# Fitting a minibinder to a CBM-cenC protein

The surface this binder covers is a patchwork of strands, loops and short helical stretches, with charged side chains lying among aromatic and aliphatic ones. It belongs to a CBM-cenC domain-containing protein from the PVC group of bacteria. Every structure and binding effect described here comes from prediction, and none from measurement.

Target sequence: MSPYLFNFSFFHTLHAQRFTLHVLLTAGFLLTATAAWAGSNLVVNGHFSDTNEFLHGWKYNYEDTGNELMAGNHGYVAVINEGSRRHVLSLKANKSLLWEVGQGVMVDSDPLPVTPGGRYTLTVSAKSTGPDCRILVEGYRWRPGVKPHANPKLKEVRKCYRFAQVYFGAEKAGTMGGITPAMGWSKASQTFPDIKMSKMAKTNFDKIQFLVVHIAAFNGTWKDPEWVYLYVDDVNLERINK

Starting binder, 78 residues: MDDVMVFFNYVNYMTEKESESFLALLKENEGKFSDSPFDGLKITFTTEKGEKLTGRMTKKEAKELKEMAEDDIKEARM

Modelled complex:
């Protein structure tokens, strides 16, 4: 603790410090939403270039998920230099892991606060040495009585919108993003919502308070036995003006 | 193209009536779904506009889609 900050603020700022911390957390959450309103990238650290904190803006540790492989997920996630790209997300898998886990090796963005409604474009660059991918967006709201915060638990939120998957192939084929090793670094985009919503679906969509970008490496083809990688860079999520 | 993702995408746009019909379809097939991630059951759902959505669905995917549709109905009625 800095002696200057402690000495300056001890008696007058204990009350103000508590208020300031609470306001700062709330204001930080609101400022993030405001900064992301018009055409700016909603994703924090989408280039994976923040060197002050490993994977700042992203969750990679899924303790107590009920899936033993996902509990160890952090051992398969890194930020590396790959070819001419500096600081890319690296998701590492092998045949056994991908066979046994329906969601693969994955990360989720921290909550990305948004105002109700809107359309968005998710853009991602990726390269595979073997695994395929699922790269999508989920929308959530806080359950009644829960204060917005940076580390939501499943019991604190309700999912309002589930998927806007990007496809790297020429068409929307298969259950996956469709990336293959032969493609090299590739860029893909998906705009959502992409069809007119029903009244029920619009009611649920309009309740979204934050988005999460989900990135997973799973399935695909590769030679046995080897570790294979999904590399991801330039994750961009923008609200579009229509 | 029997991609289960057609259902995961469309569930976000279903009407309440479509969600109820989709849940009934899942219940009709409940005993036929496989635990294997490679052995999806062919499911065809017809939208209110008459469009046919076809995909191969495992037991795990059916359970997830069921929960999504149930949650949507509950949220819409609150």
């Amino acid at each position: 603790m800095s002696p200057y900050l402690f000495n300056f603020s001890f008696f007058h700022t204990l009350h103000a410090q508590r208020f300031t911390l609470h306001v700062l957390l709330t204001a930080g959450f609101l400022l993030t939403a405001t900064a992301a309103w018009a055409g700016s990238n909603l994703v924090v650290n989408g280039h994976f270039s923040d060197t002050n904190e490993f994977l700042h803006g992203w969750k990679y540790n899924y303790e107590d998920t009920g899936n033993e492989l996902m509990a160890g997920n952090h051992g398969y996630v890194a930020v590396i230099n790959e070819g001419s790209r500096r600081h890319v997300l690296s998701l590492k898998a092998n045949k056994s892991l991908l066979w046994e886990v329906g969601q693969g090796v994955m990360v989720d963005s921290d909550p990305l606060p948004v105002t109700p409604g809107g359309r968005y474009t998710l853009t991602v660059s990726a390269k595979s040495t073997g695994p395929d991918c699922r790269i999508l967006v989920e929308g959530y709201r806080w359950r009644p009585g829960v204060k917005p915060h940076a580390n939501p638990k499943l019991k604190e939120v309700r999912k309002c919108y589930r998927f806007a998957q990007v496809y790297f192939g020429a068409e929307k084929a298969g259950t996956m993003g469709g990336i293959t090793p032969a493609m090299g670094w590739s860029k893909a985009s998906q705009t959502f919502p992409d069809i007119k919503m029903s009244k029920m679906a619009k009611t649920n969509f309009d309740k979204i308070q934050f988005l999460v970008v989900h990135i997973a490496a799973f399935n695909g083809t590769w030679k046995d036995p080897e570790w294979v990688y999904l590399y991801v860079d330039d994750v961009n999520l923008e609200r579009i003006n229509k | 193209m029997d991609d289960v993702m057609v259902f995961f995408n469309y569930v976000n746009y279903m009407t309440e009536k479509e969600s109820e019909s989709f849940l009934a379809l899942l219940k009709e097939n409940e005993g036929k779904f496989s635990d294997s991630p490679f052995d999806g059951l062919k499911i065809t759902f017809t939208t209110e506009k008459g469009e046919k959505l076809t995909g191969r669905m495992t037991k795990k995917e059916a359970k997830e889609l069921k929960e999504m549709a149930e949650d949507d109905i509950k949220e819409a009625r609150m």

Each step makes substitutions in the binder and is compared with the reference, the best design so far. The first reference is the starting binder, which cannot be placed on the target with confidence.

## 1. F8I+K74R

F8 in helix 1 loses its ring, and K74 in helix 3 swaps one positive group for another. Neither has known target partners. What's the binding verdict?

Result: Indifferent, with no real change predicted. The binder's placement remains uncertain, and neither substitution is kept.

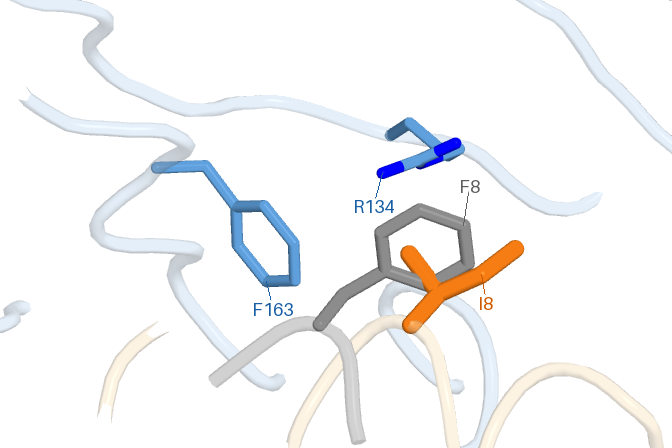
F8I near target R134 and F163, with the old side chain in gray, the new one in orange and target residues in blue. Throughout, dashed lines are the polar contacts of just the one model drawn; only those that persist from model to model count as bonds in the text.

## 2. T15L+E75Q

Loop residue T15 turns hydrophobic, and E75 in helix 3 turns neutral. Neither has assignable contacts. Does this cost us any binding?

Result: Yes, predicted binding falls. With no reliable pose on either side, contacts cannot say why. The reference stays.

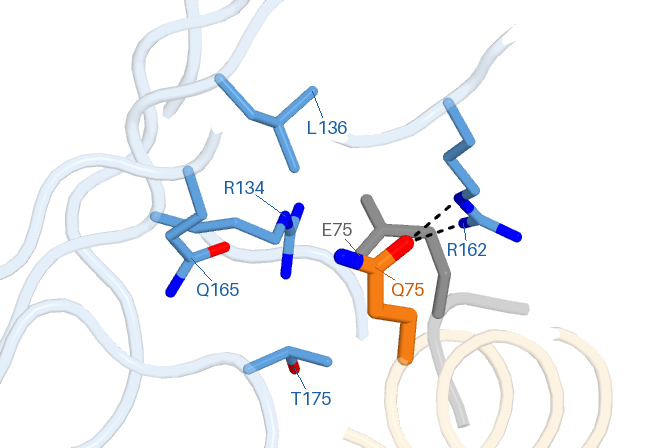
E75Q near target R134, R162 and T175, with the old binder overlaid on the new pose.

## 3. Y10K+M68R

Y10 in helix 1 and M68 in helix 3, both without established partners, become positively charged. How would you describe the impact on binding?

Result: Negative, most likely. The model still finds no convincing placement, so the cause is unclear and the pair is dropped.

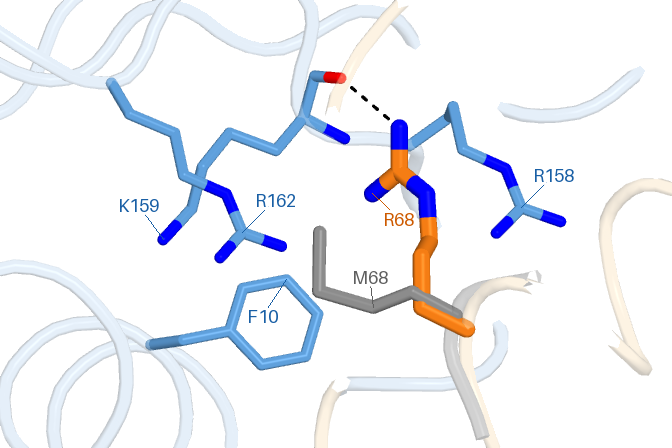
M68R near target R158, K159 and R162, with the old binder overlaid on the new pose.

## 4. D39K+K60Y

Loop residue D39 reverses its charge, and K60 in helix 3 becomes aromatic. Their contacts are also unknown. What's the verdict here?

Result: Favorable, with far stronger predicted binding. This becomes the reference, and the binder now has a credible pose. Neither K39 nor Y60 touches the target consistently, so direct contacts don't explain the gain. The effect may be indirect, perhaps through the binder's own fold.

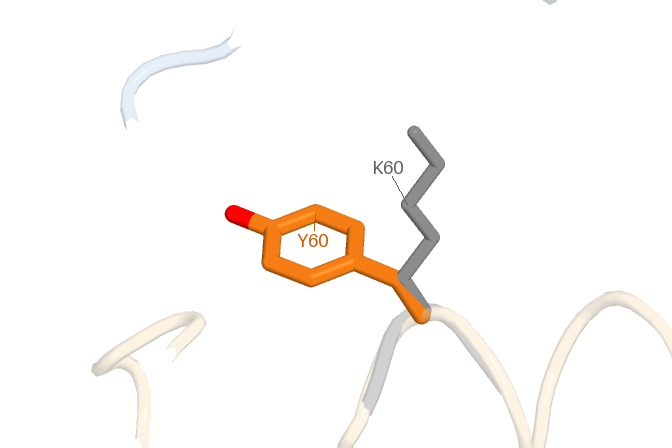
K60Y with the old binder overlaid on the new pose, and no target residue close enough to draw.

## 5. Y13W+E67K

Y13 in helix 1 hydrogen-bonds to target D194 and rests against D194, K196 and M197. E67 in helix 3 forms a salt bridge with target R143 and leans on R158. Does replacing them cost anything?

Result: Yes, a great deal of predicted binding, and the pair is discarded. The pose becomes unreliable. Tryptophan lacks tyrosine's hydroxyl, and lysine would face positive arginines, so either could be responsible.

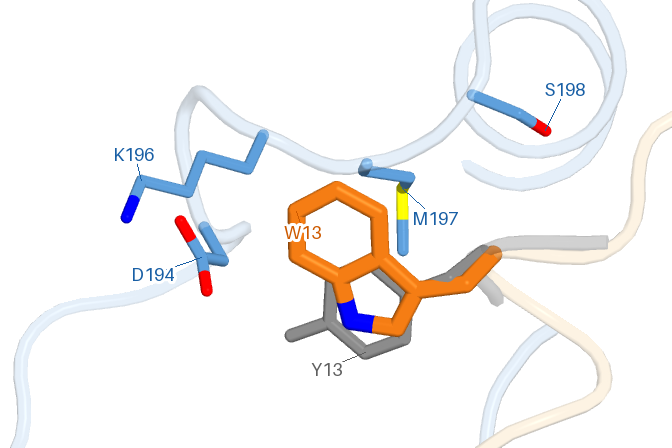
Y13W near target D194, K196 and M197, with the variant overlaid on the earlier pose.

## 6. D3A

D3, in the loop before helix 1, forms a salt bridge with target R134 and a hydrogen bond with T175. What is the impact of trimming it to alanine?

Result: Strongly negative in the prediction, so D3 stays. This substitution alone leaves the binder without a dependable pose. A methyl group can make neither polar interaction, which suggests the carboxylate anchors this end of the binder.

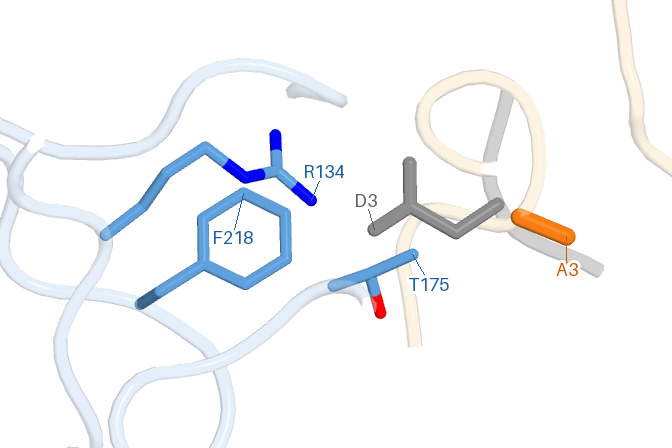
D3A near target R134, T175 and F218, with the variant overlaid on the earlier pose.

## 7. N12A+S19W

N12 in helix 1 sits against target Y161 and M197, and its backbone hydrogen-bonds to that of S198. S19 in helix 2 only grazes target M200. What's the verdict on shrinking one and enlarging the other?

Result: Unfavorable, with weaker modelled binding, and the reference holds. A12 keeps M197 and the backbone bond but loses Y161, while W19 settles against M200. The pose shifts: binder E75 gains a salt bridge to target R141, but binder M5, Y13 and E67 lose contacts with R162, M197 and R143 respectively. Those losses may outweigh the gains.

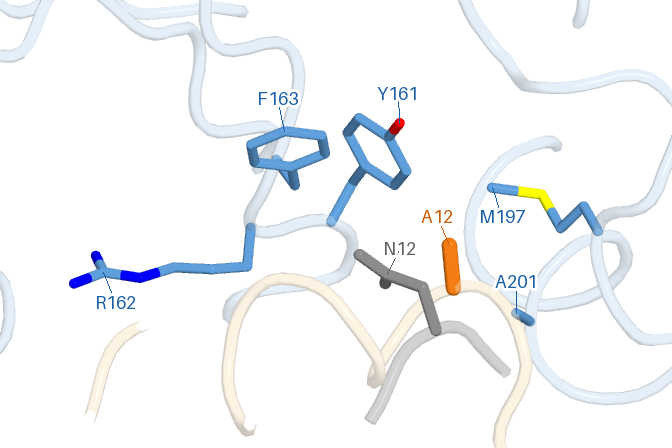
N12A among target residues including Y161, M197 and A201.

## 8. D3N+N9L

D3 holds target R134 and T175, while N9 in helix 1 just brushes target R162. Is there a cost to a neutral amide and a leucine here?

Result: Yes, predicted binding drops sharply, and neither is kept. N3 loses the salt bridge and only skims target T175, M176 and F218. L9 meets target F163 and T175, and the binder shifts, rearranging its contacts around R162. As with D3A, the missing charge is a plausible cause, though L9 may contribute.

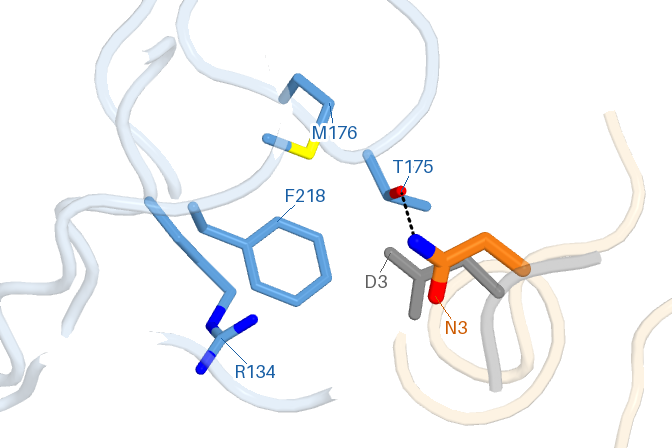
D3N near target R134, T175, M176 and F218.

## 9. M5D+N9D

M5 in helix 1 lies against target R134, R162 and T175, and N9 lightly touches R162. How does making both acidic affect binding?

Result: Positively, most likely, and this is the new reference. In a shifted pose, D5 forms salt bridges with target R134 and R162 and touches F163 and T175. D9 rests on F163. A carboxylate probably suits the arginines better than methionine does, although the two substitutions share the credit.

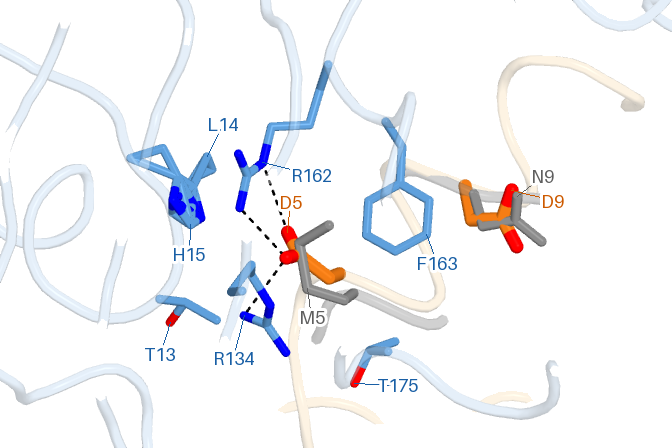
M5D and N9D near target R134, R162, F163 and T175.

## 10. D3L+F8L

D3 still pairs with target R134 and T175, and F8 lies along target R162. What's the verdict on leucine at both positions?

Result: Unfavorable, with much weaker predicted binding and no trustworthy pose. The reference is unchanged. Losing D3 could be enough, judging by step 6, so this says little about F8.

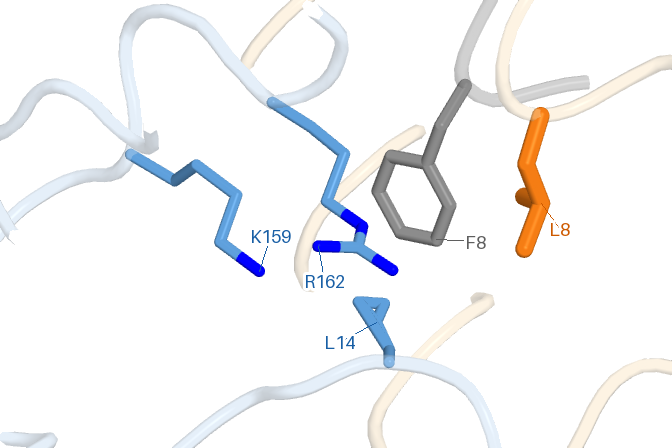
F8L near target L14, K159 and R162, with the variant overlaid on the earlier pose.

## 11. Y13W+E61V

Y13 sits against target D194, K196 and M197, while E61 in helix 3 has no consistent target partner. Do these substitutions cost us binding?

Result: Yes, the predicted loss is large, and both are rejected. The placement becomes uncertain. Y13W is shared with step 5, which makes it the natural suspect, but valine is a poor helix former and could also hurt.

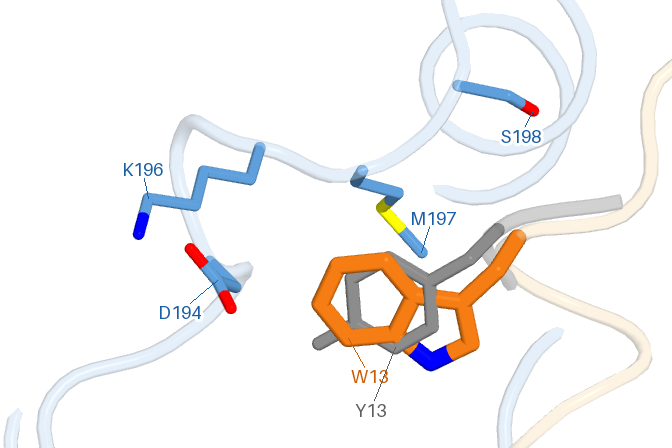
Y13W beside target D194, K196, M197 and S198, with the variant overlaid on the earlier pose.

## 12. D5M+N12Q

D5 bridges target R134 and R162, and N12 touches target Y161, M197 and S198. What is the impact of restoring methionine and lengthening the amide?

Result: Very negative, by the computation, so the reference stands. No clear pose survives. Methionine gives up the salt bridges, but an earlier reference held its pose with M5, so the longer Q12 may share the blame.

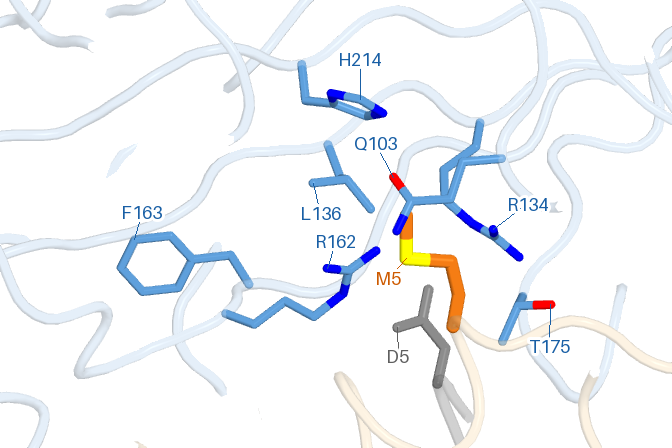
D5M among target residues including R134, R162, F163 and T175.

## 13. E61K+D72R

E61 has no regular target contact. D72, also in helix 3, hydrogen-bonds to target N204 and sits against M200 and A201. What's the verdict on reversing both charges?

Result: Unfavorable, with far weaker predicted binding, and neither carries forward. The binder can no longer be placed reliably. Arginine may be too bulky for D72's spot, and added positive charge probably suits this arginine- and lysine-rich face poorly.

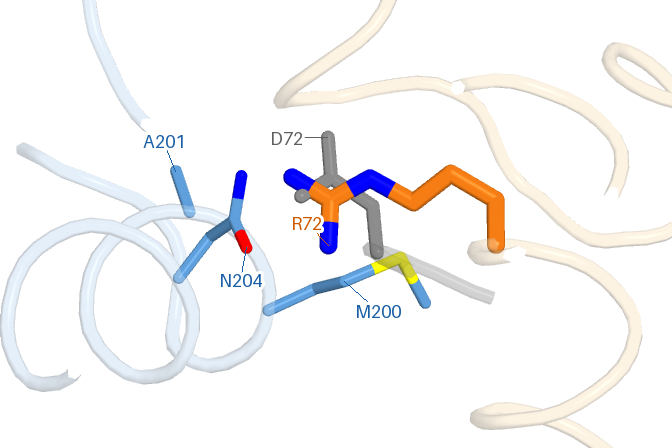
D72R near target M200, A201 and N204.

## 14. D9G+Y13F

D9 touches target F163, and Y13 hydrogen-bonds to target D194. Does removing D9's side chain and Y13's hydroxyl cost anything?

Result: Yes, modelled binding falls steeply, and the pair is dropped. The pose is again in doubt. Phenylalanine keeps the ring but has no hydroxyl to offer D194, while glycine may loosen helix 1. The two effects cannot be separated.

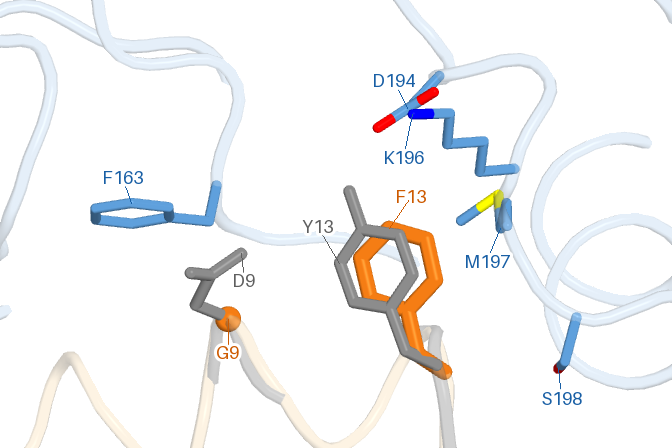
D9G and Y13F near target F163, D194 and M197, with the variant overlaid on the earlier pose.

## 15. D9S+E64D

D9 rests on target F163, and E64 in helix 3 forms a salt bridge with target K159. How would you describe the impact of serine and a shorter acid?

Result: Negative, most likely, leaving the reference in place. S9 still touches F163 and D64 keeps the salt bridge, but binder Y60 loses a contact it has in the reference with target L154. The shorter acid might tug helix 3 out of position, or the charge at position 9 might matter.

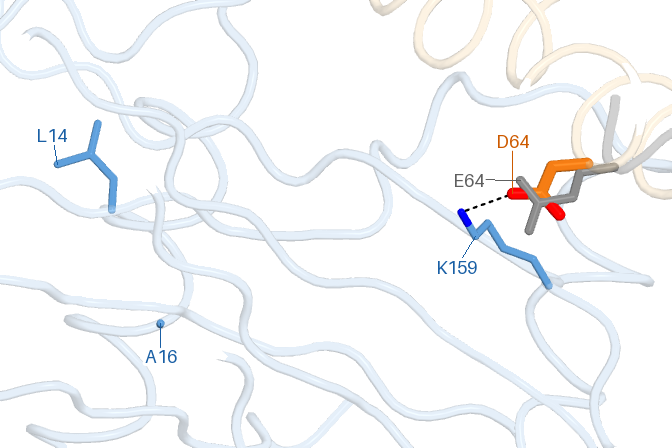
E64D near target L14, A16 and K159.

## 16. Y13D+F38L

Y13 lies against target D194, K196 and M197, and loop residue F38 against target N67 and L69. What's the verdict on replacing both rings?

Result: Unfavorable, with a large predicted loss, so both rings stay. The model cannot settle on a pose. Aspartate would put a negative charge beside target D194, and leucine offers less surface than phenylalanine. Either could contribute.

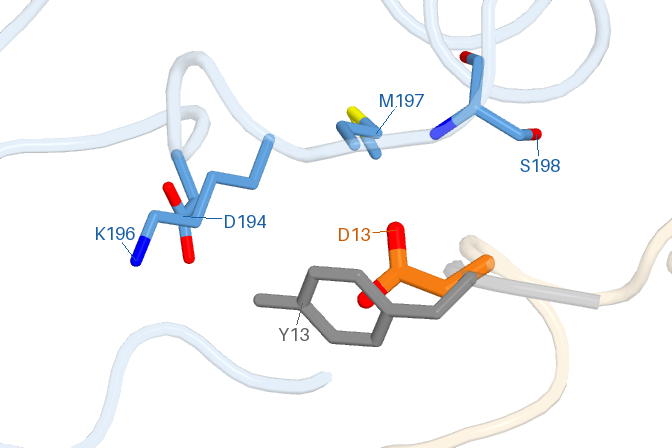
Y13D near target D194, K196 and M197, with the variant overlaid on the earlier pose.

## 17. E67Y+E75P

E67 forms salt bridges with target R143 and R158. E75 pairs with target K207 and touches T203. Is there a cost to replacing these helix 3 acids?

Result: Yes, a heavy one in the prediction, and the reference remains. The placement turns unreliable. Neither new side chain can form a salt bridge, and proline may also disrupt the end of the helix.

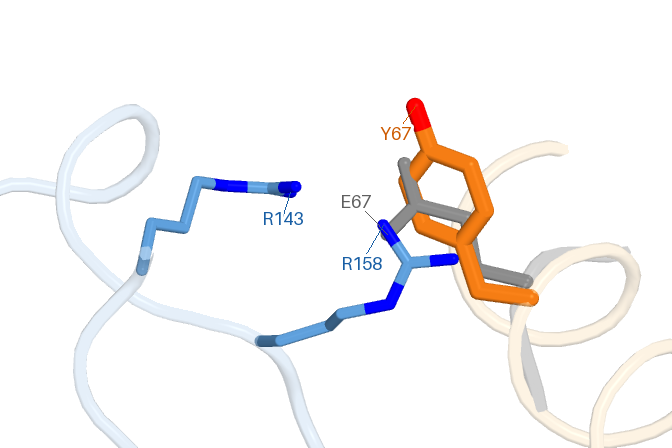
E67Y near target R143 and R158, with the variant overlaid on the earlier pose.

## 18. E64Q

E64 lies against target K159 and forms a salt bridge with it. What is the impact of a neutral side chain of the same length?

Result: Positive, most likely, and it becomes the reference. Q64 stays against K159 and hydrogen-bonds to it. The contacts alone don't explain why this improves on a salt bridge. Glutamine may keep the needed reach while being easier to bury, or ease repulsion among the helix's acids.

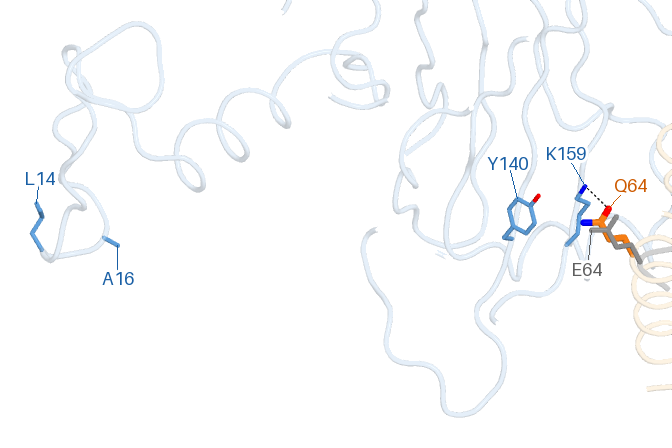
E64Q near target L14, A16, Y140 and K159.

## What this target wants

The best design carries M5D, N9D, D39K, K60Y and E64Q. It has a confidently modelled interface and is predicted to bind far better than the start.

Final binder: MDDVDVFFDYVNYMTEKESESFLALLKENEGKFSDSPFKGLKITFTTEKGEKLTGRMTKYEAKQLKEMAEDDIKEARM

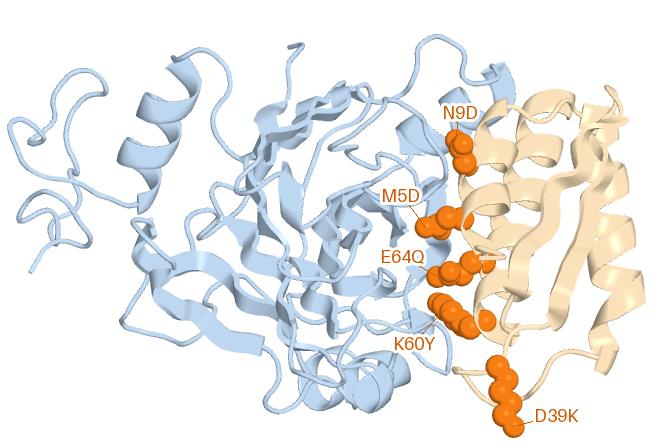
The final complex, with the target in pale blue, the binder in pale orange and the changed side chains as orange spheres.

The predictions favor acids facing the target's basic residues. Binder D3 pairs with target R134, and D5 with R134 and R162. Along helix 3, binder E67 meets target R143 and R158, D71 meets R141 and R158, and E75 meets K207. D3 has the clearest support, since it was changed alone, while D71 is untested. Charge pairing has an exception at binder position 64, where neutral glutamine is preferred beside target K159.

Elsewhere, the predictions favor keeping binder Y13, with its ring against target K196 and M197 and its hydrogen bond to D194. Every variant replacing it fares far worse, though each carries a second substitution. Compact polar residues fill other spots: binder D9 against target F163, N12 against Y161 and M197, and D72 beside N204. Binder aromatics add packing, with F8 on target K159 and R162, F38 on E68, L69 and V101, and Y60 on L154, whose backbone it also hydrogen-bonds. K39 has no steady contact but arrives with Y60 in the step that establishes the pose.

Above all, the predictions argue against removing the charge at binder position 3 or replacing Y13. They also disfavor, on evidence from paired substitutions, positive side chains at binder positions 67 and 72, and glycine or proline within the contacting helices.